The binder covers a largely acidic, mostly helical surface of a DUF3140 domain-containing protein from Streptomycetaceae. Among the aspartates and glutamates there, a leucine and a tyrosine offer nonpolar contact.

Target sequence: MTDTPDGISVLELDALWEEFHQVVNMTSMELGAWLGALPDGTDTGEGERVLAILHKRRADLTGEDISTMYAVVDQVEADPDGTDPDIRRGELMALGHDPTKTA

Starting minibinder, 85 residues: SRREEIARRTTLVSATVEETLDRERGRARYDMVFELRYRGRIRRIPVTLTRPARKKPSPEAAANDIRRGLRVALAILINAVIAAQ

The two are predicted to dock like this:
């Protein structure tokens, strides 16, 4: 099958999947713990969607999952001016990315 | 690995990118062509990417789109090299 949800090719999906897992450098246990420690009422929806994706095989990804993966990659690549580094780290960890990890 | 070895021995000669926006569907199509050199031979590899349209264009965003396209082009080259063995 050369196509997937949203009309992206298998090779594009493979590249995105690889990039997503490089960006999401926290384990599902680490991410789950981080999200569970956030104050009640915090919007953790995107992090919960990341958790769901981490438990899927690539073959089971939906168009919504693909959109989530692109959104996460885009948010990690962003360079927001003026954001406190500790606040920025917390925001990234809520997506599964800990910027203090090497490799 | 054999794939990593091929990747290390491959160089980018040129890249072109053409973007088409579908504002109604919120999608962007990127038609790219990469020229990659491996063992003295240059291969021209067309790559099409279709992703959700970015809300905020920037030089960083463009570079990352190209990088993603390059990963696809490299995968195509590596697959072809391995298949020829």
């Amino acid at each position: 099958m050369t196509d997937t949800p949203d009309g992206i090719s298998v090779l594009e999906l493979d590249a995105l999947w690889e990039e997503f897992h490089q960006v999401v450098n926290m384990t599902s246990m680490e991410l789950g713990a981080w999200l569970g420690a956030l104050p009640d009422g915090t919007d953790t929806g995107e992090g919960e969607r990341v958790l769901a994706i981490l438990h899927k095989r690539r073959a089971d990804l939906t168009g919504e999952d693909i959109s989530t993966m692109y959104a996460v990659v885009d948010q990690v690549e962003a360079d927001p001016d003026g954001t406190d580094p500790d606040i920025r780290r917390g925001e990234l960890m809520a997506l599964g990315h800990d910027p203090t990890k090497t490799a | 690995s054999r794939r990593e070895e091929i990747a290390r021995r491959t160089t980018l000669v040129s890249a072109t990118v053409e973007e088409t926006l579908d504002r109604e569907r919120g999608r962007a199509r990127y038609d790219m062509v990469f020229e990659l050199r491996y063992r003295g031979r240059i291969r021209r590899i067309p790559v099409t990417l279709t992703r959700p349209a970015r809300k905020k264009p920037s030089p960083e965003a463009a570079a990352n789109d190209i990088r993603r396209g390059l990963r696809v082009a490299l995968a195509i080259l590596i697959n072809a090299v391995i298949a020829a063995q």

The binder meets this surface mainly through its third strand, the following loop and its second helix. All structures and binding effects here come from computation rather than measurement. Each mutant is built on, and compared with, the incumbent, the best design so far. Residues belong to the binder unless marked as the target's.

## Mutant 1

What do N64R and V72Y do in the second helix?

Result: Predicted binding is much weaker. N64 hydrogen-bonds to target E77 and V72 rests against target L11, but the mutant cannot be placed reliably. Either larger side chain may crowd the interface.

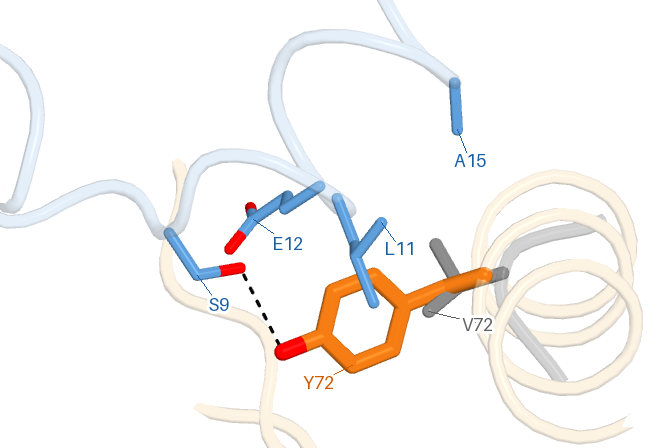
V72Y, with the old side chain gray, the new one orange, and target S9, L11, E12 and A15 blue. Dashes in these pictures mark polar contacts in a single prediction; the discussion ignores those that don't recur across predictions.

## Mutant 2

How does R54W with N79T fare?

Result: The pair is predicted to destabilize the complex greatly, leaving its arrangement uncertain. Loop residue R54 forms salt bridges with target D74 and E77, while N79 only grazes target L11, so the lost charge is the likelier cause.

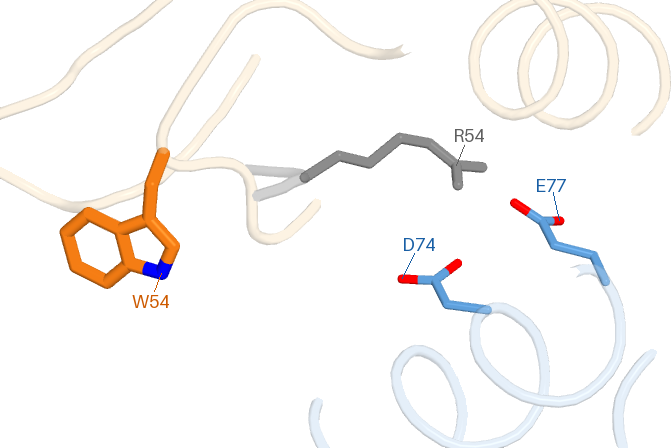
R54W overlaid on the incumbent's pose, with target D74 and E77.

## Mutant 3

What happens with the helix swaps N64D and R68W?

Result: By the model, this mutant is far less likely to bind, and no dependable pose emerges. R68 pairs with target E19 and lies against target Y70. Tryptophan removes its charge, while D64 may repel target E77.

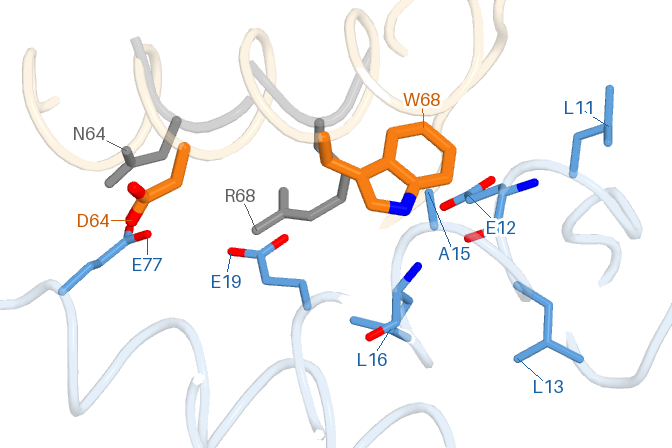
R68W and N64D on the incumbent's pose, with target residues including E19 and E77.

## Mutant 4

What follows from combining L49A and R68E?

Result: Predicted binding is far weaker, with no clear placement. Alanine shortens the strand side chain resting on target E12, and E68 plausibly repels target E19, the arginine's partner.

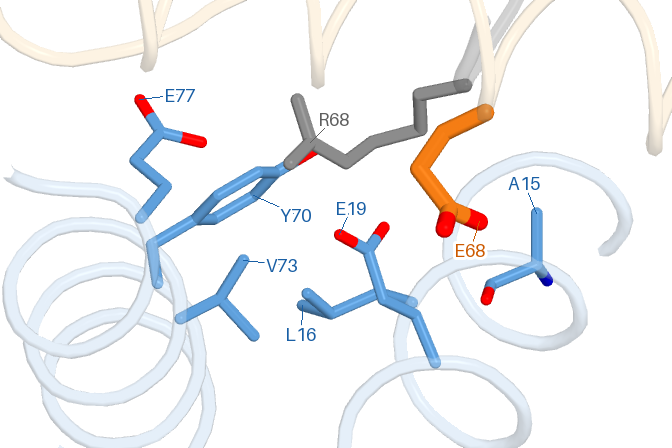
R68E on the incumbent's pose, with target residues including E19 and Y70.

## Mutant 5

How does the charge reversal E60K affect binding?

Result: It is predicted to stabilize the complex greatly, making this the incumbent. In the second helix, E60 only brushes target E77, whereas K60 hydrogen-bonds to that residue's backbone and forms a salt bridge with target D79. Positive charge appears to suit this acidic patch.

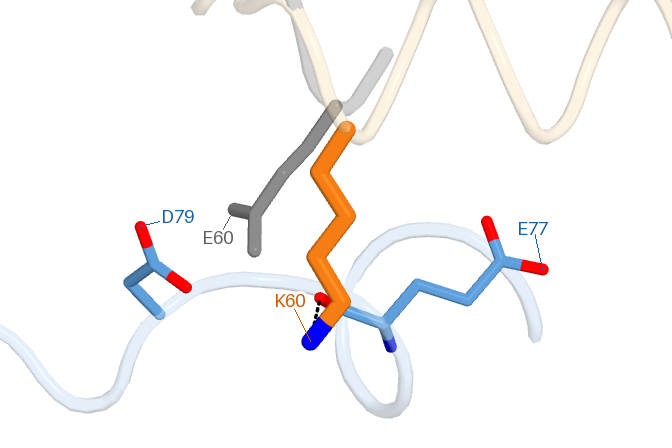
E60K with target E77 and D79.

## Mutant 6

What do R51L and P52F do in the third strand?

Result: The model makes binding much less likely and finds no trustworthy pose. R51 lies against target Y70 and pairs with target D74, while P52 contacts target S67 and Y70. Lost charge or added bulk could be responsible.

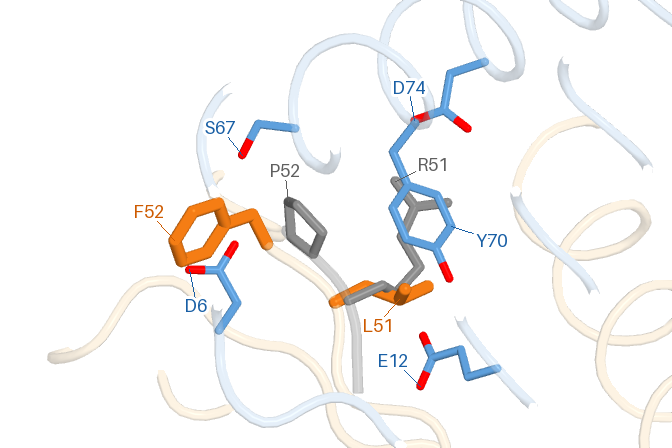
P52F and R51L on the incumbent's pose, with target residues including S67, Y70 and D74.

## Mutant 7

How does R54Y with R71N compare?

Result: Predicted binding is much weaker, and the pose is unresolved. In this incumbent R71 only skims target A15 and Q22, so suspicion falls on losing R54's salt bridge to target D74.

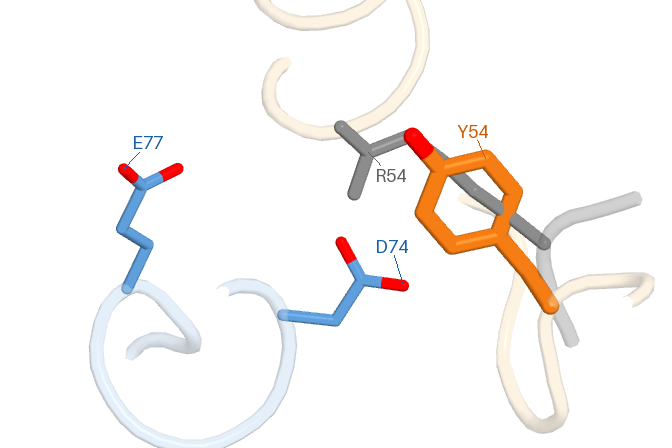
R54Y with target D74 and E77.

## Mutant 8

What does R54Y do alone?

Result: It is predicted to destabilize the complex severely. Tyrosine rests against target D74 but cannot keep the salt bridge, suggesting that charge matters here. A new contact between K60 and target A78 does not compensate.

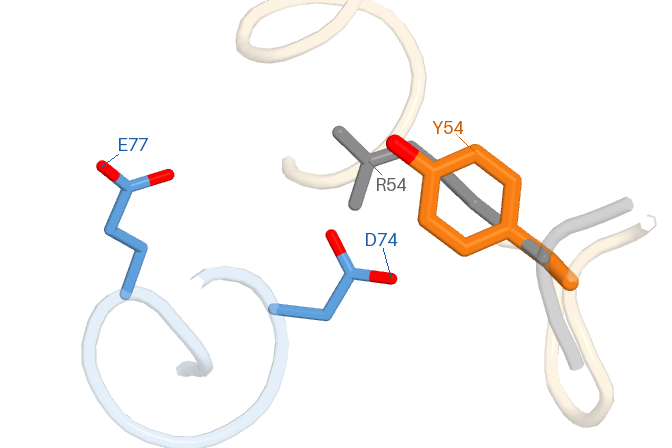
R54Y beside target D74 and E77.

## Mutant 9

What is the effect of R51F plus K56R?

Result: This mutant is much less likely to bind, by the model, and lacks a reliable placement. Loop residue K56 hardly reaches target D81, so the likelier cost is phenylalanine's inability to pair with target D74.

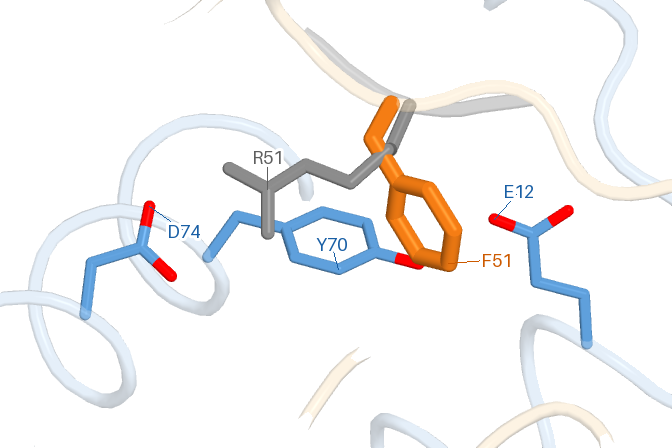
R51F on the incumbent's pose, with target E12, Y70 and D74.

## Mutant 10

How do R27H and R51Y perform together?

Result: Predicted binding is far weaker, with the geometry uncertain. R27, on the second strand, holds target D6 through a salt bridge, packing and a backbone hydrogen bond. Mostly neutral histidine probably replaces it poorly, and Y51 has no charge for target D74.

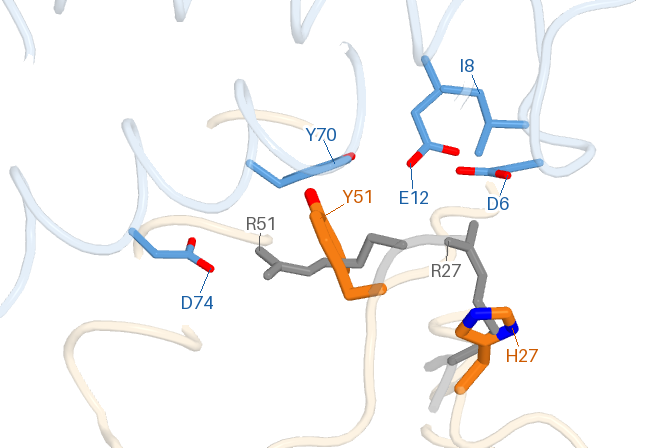
R51Y and R27H on the incumbent's pose, with target residues including D6, Y70 and D74.

## Mutant 11

What about R51H with R68V?

Result: The swaps are predicted to destabilize the complex sharply, and no convincing pose remains. They remove the arginines paired with target D74 and E19, and either loss could explain the outcome.

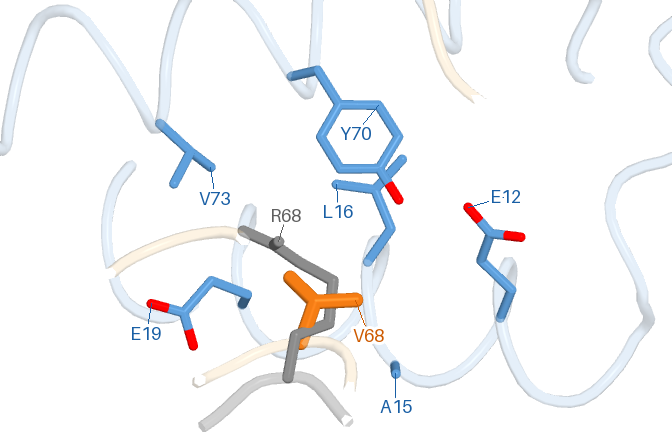
R68V with target residues including E19 and Y70.

## Mutant 12

What do A61L and R71A do in the second helix?

Result: Predicted binding is stronger, and both swaps join the incumbent. A61 has no consistent contact, but L61 reaches target D74 and E77, plausibly improving packing. A71, like R71, only brushes the target. Meanwhile, R54 gains packing against target D74, and N64 shifts its hydrogen bond from target E77 to target E19. Neither swap can be credited alone.

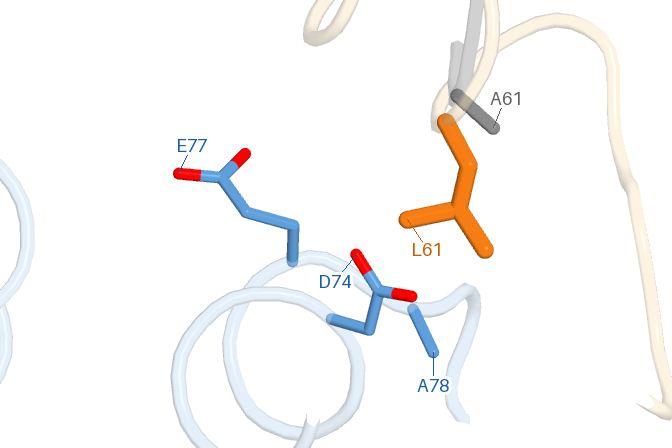
A61L with target D74, E77 and A78.

## Mutant 13

How does T50I with K60E fare?

Result: By the model, it is less likely to bind. I50 keeps the backbone hydrogen bond to target E12, but E60 loses lysine's hydrogen bond and packing with target E77, making the charge reversal the probable cause.

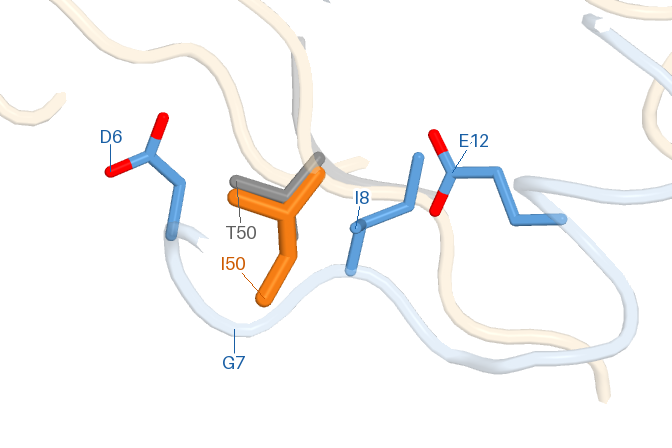
T50I with target D6, G7, I8 and E12.

## Mutant 14

What follows from R54H and L61Y?

Result: Predicted binding is much weaker. H54 trades the salt bridge with target D74 for a hydrogen bond, and Y61 contacts target D74 but no longer target E77. K60 also releases target E77, while N64 leaves target E19 to lie against it. The cost may be spread across this patch.

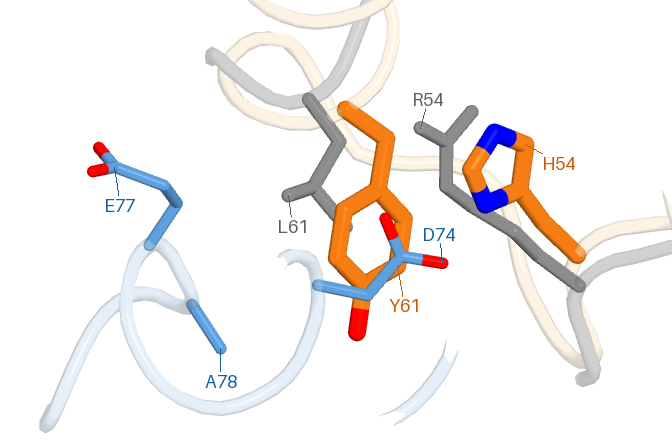
L61Y and R54H with target D74, E77 and A78.

## Mutant 15

What happens with T50Y and N64A?

Result: The pair is predicted to stabilize the complex and is carried into the incumbent. Y50 retains the backbone hydrogen bond to target E12, while position 64 exchanges a hydrogen bond to target E19 for packing against target E77. These contacts do not settle which swap helps.

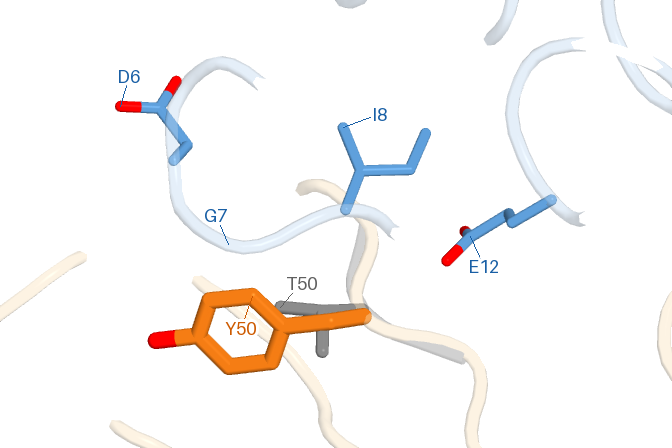
T50Y with target D6, G7, I8 and E12.

## Mutant 16

How does L49Y with R67E compare?

Result: Binding is far less likely, by the model, which cannot place the mutant reliably. Helix residue R67 forms a salt bridge with target E77, which glutamate would probably repel. Tyrosine may also disturb L49's fit against target E12.

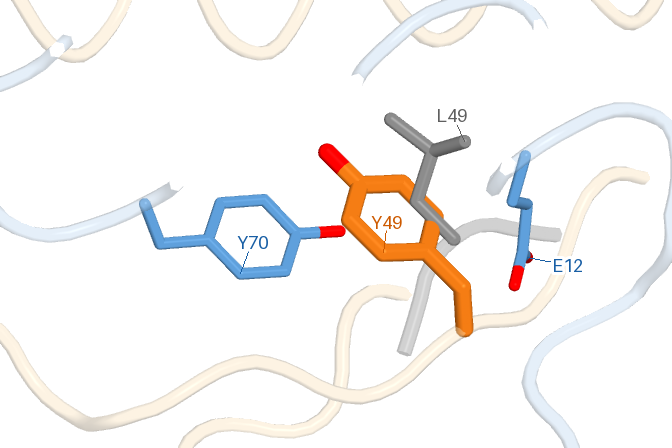
L49Y with target E12 and Y70.

## Mutant 17

What does Y50N do?

Result: Predicted binding is essentially unchanged, and the incumbent keeps Y50. The hydrogen bond to target E12 persists, presumably because a backbone contact depends little on the side chain.

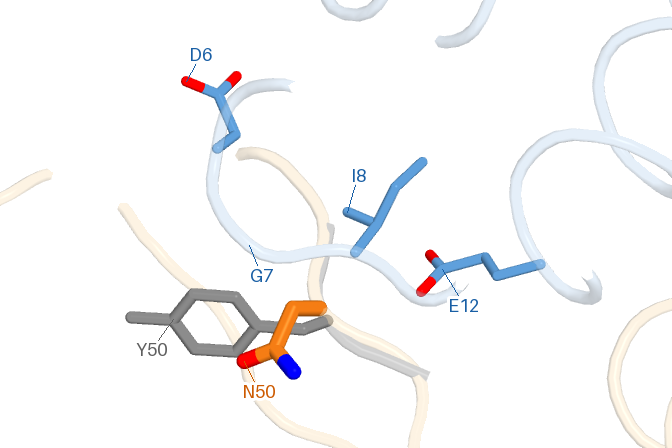
Y50N with target D6, G7, I8 and E12.

## Mutant 18

What is the effect of R51K?

Result: It is predicted to destabilize the complex greatly. Lysine still lies against target Y70 but loses the salt bridge to target D74. R54's packing against target D74 and K60's hydrogen bond to target E77 also disappear. Arginine's reach and broad charged tip seem to matter beyond charge alone.

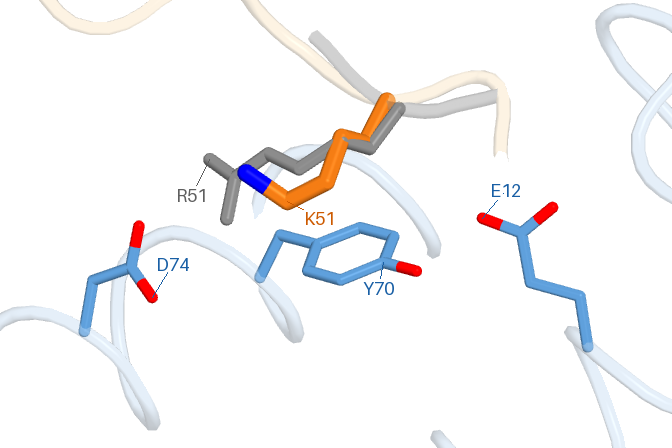
R51K with target E12, Y70 and D74.

## Mutant 19

How does L49Y fare alone?

Result: Predicted binding is far weaker, with no dependable pose even though R67 is intact. Where leucine nestles against target E12, a rigid aromatic ring may not fit.

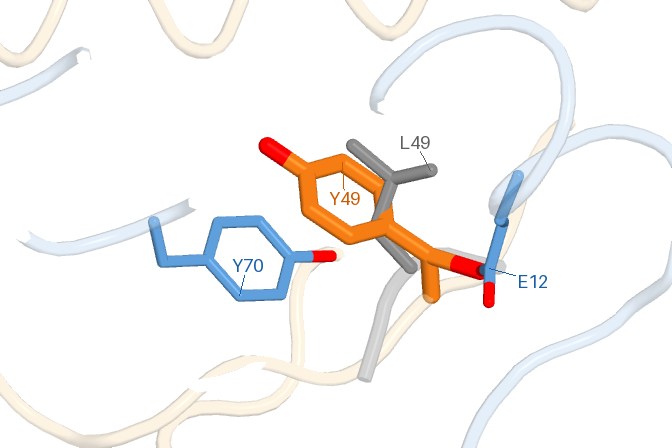
L49Y beside target E12 and Y70.

## What the target wants

The best design overall is mutant 15, carrying T50Y, E60K, A61L, N64A and R71A. Its predicted binding is much stronger than the starting design's, and its interface is modelled with confidence.

Final sequence: SRREEIARRTTLVSATVEETLDRERGRARYDMVFELRYRGRIRRIPVTLYRPARKKPSPKLAAADIRRGLAVALAILINAVIAAQ

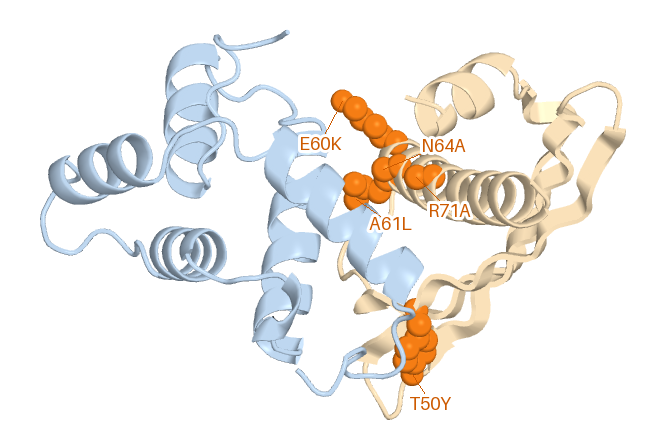
The final complex, with the target pale blue, the binder pale orange and side chains that differ from the start as orange spheres.

The predictions favor positive side chains facing the target's acids. Single swaps support arginine at 51 and 54, both paired with target D74, and lysine at 60 beside target E77. R27, R67 and R68 bridge to target D6, E77 and E19 respectively, though they are tested only in paired swaps.

Around these charges, the favored design packs with modest nonpolar side chains: L49 against target E12, P52 against target Y70, L61 and A64 against target E77, and V72 and I76 against target L11. Position 50 bonds through its backbone and appears tolerant. The predictions argue against acids facing the acidic surface, aromatic replacements for the bridging arginines, tyrosine at 49, and even lysine at 51.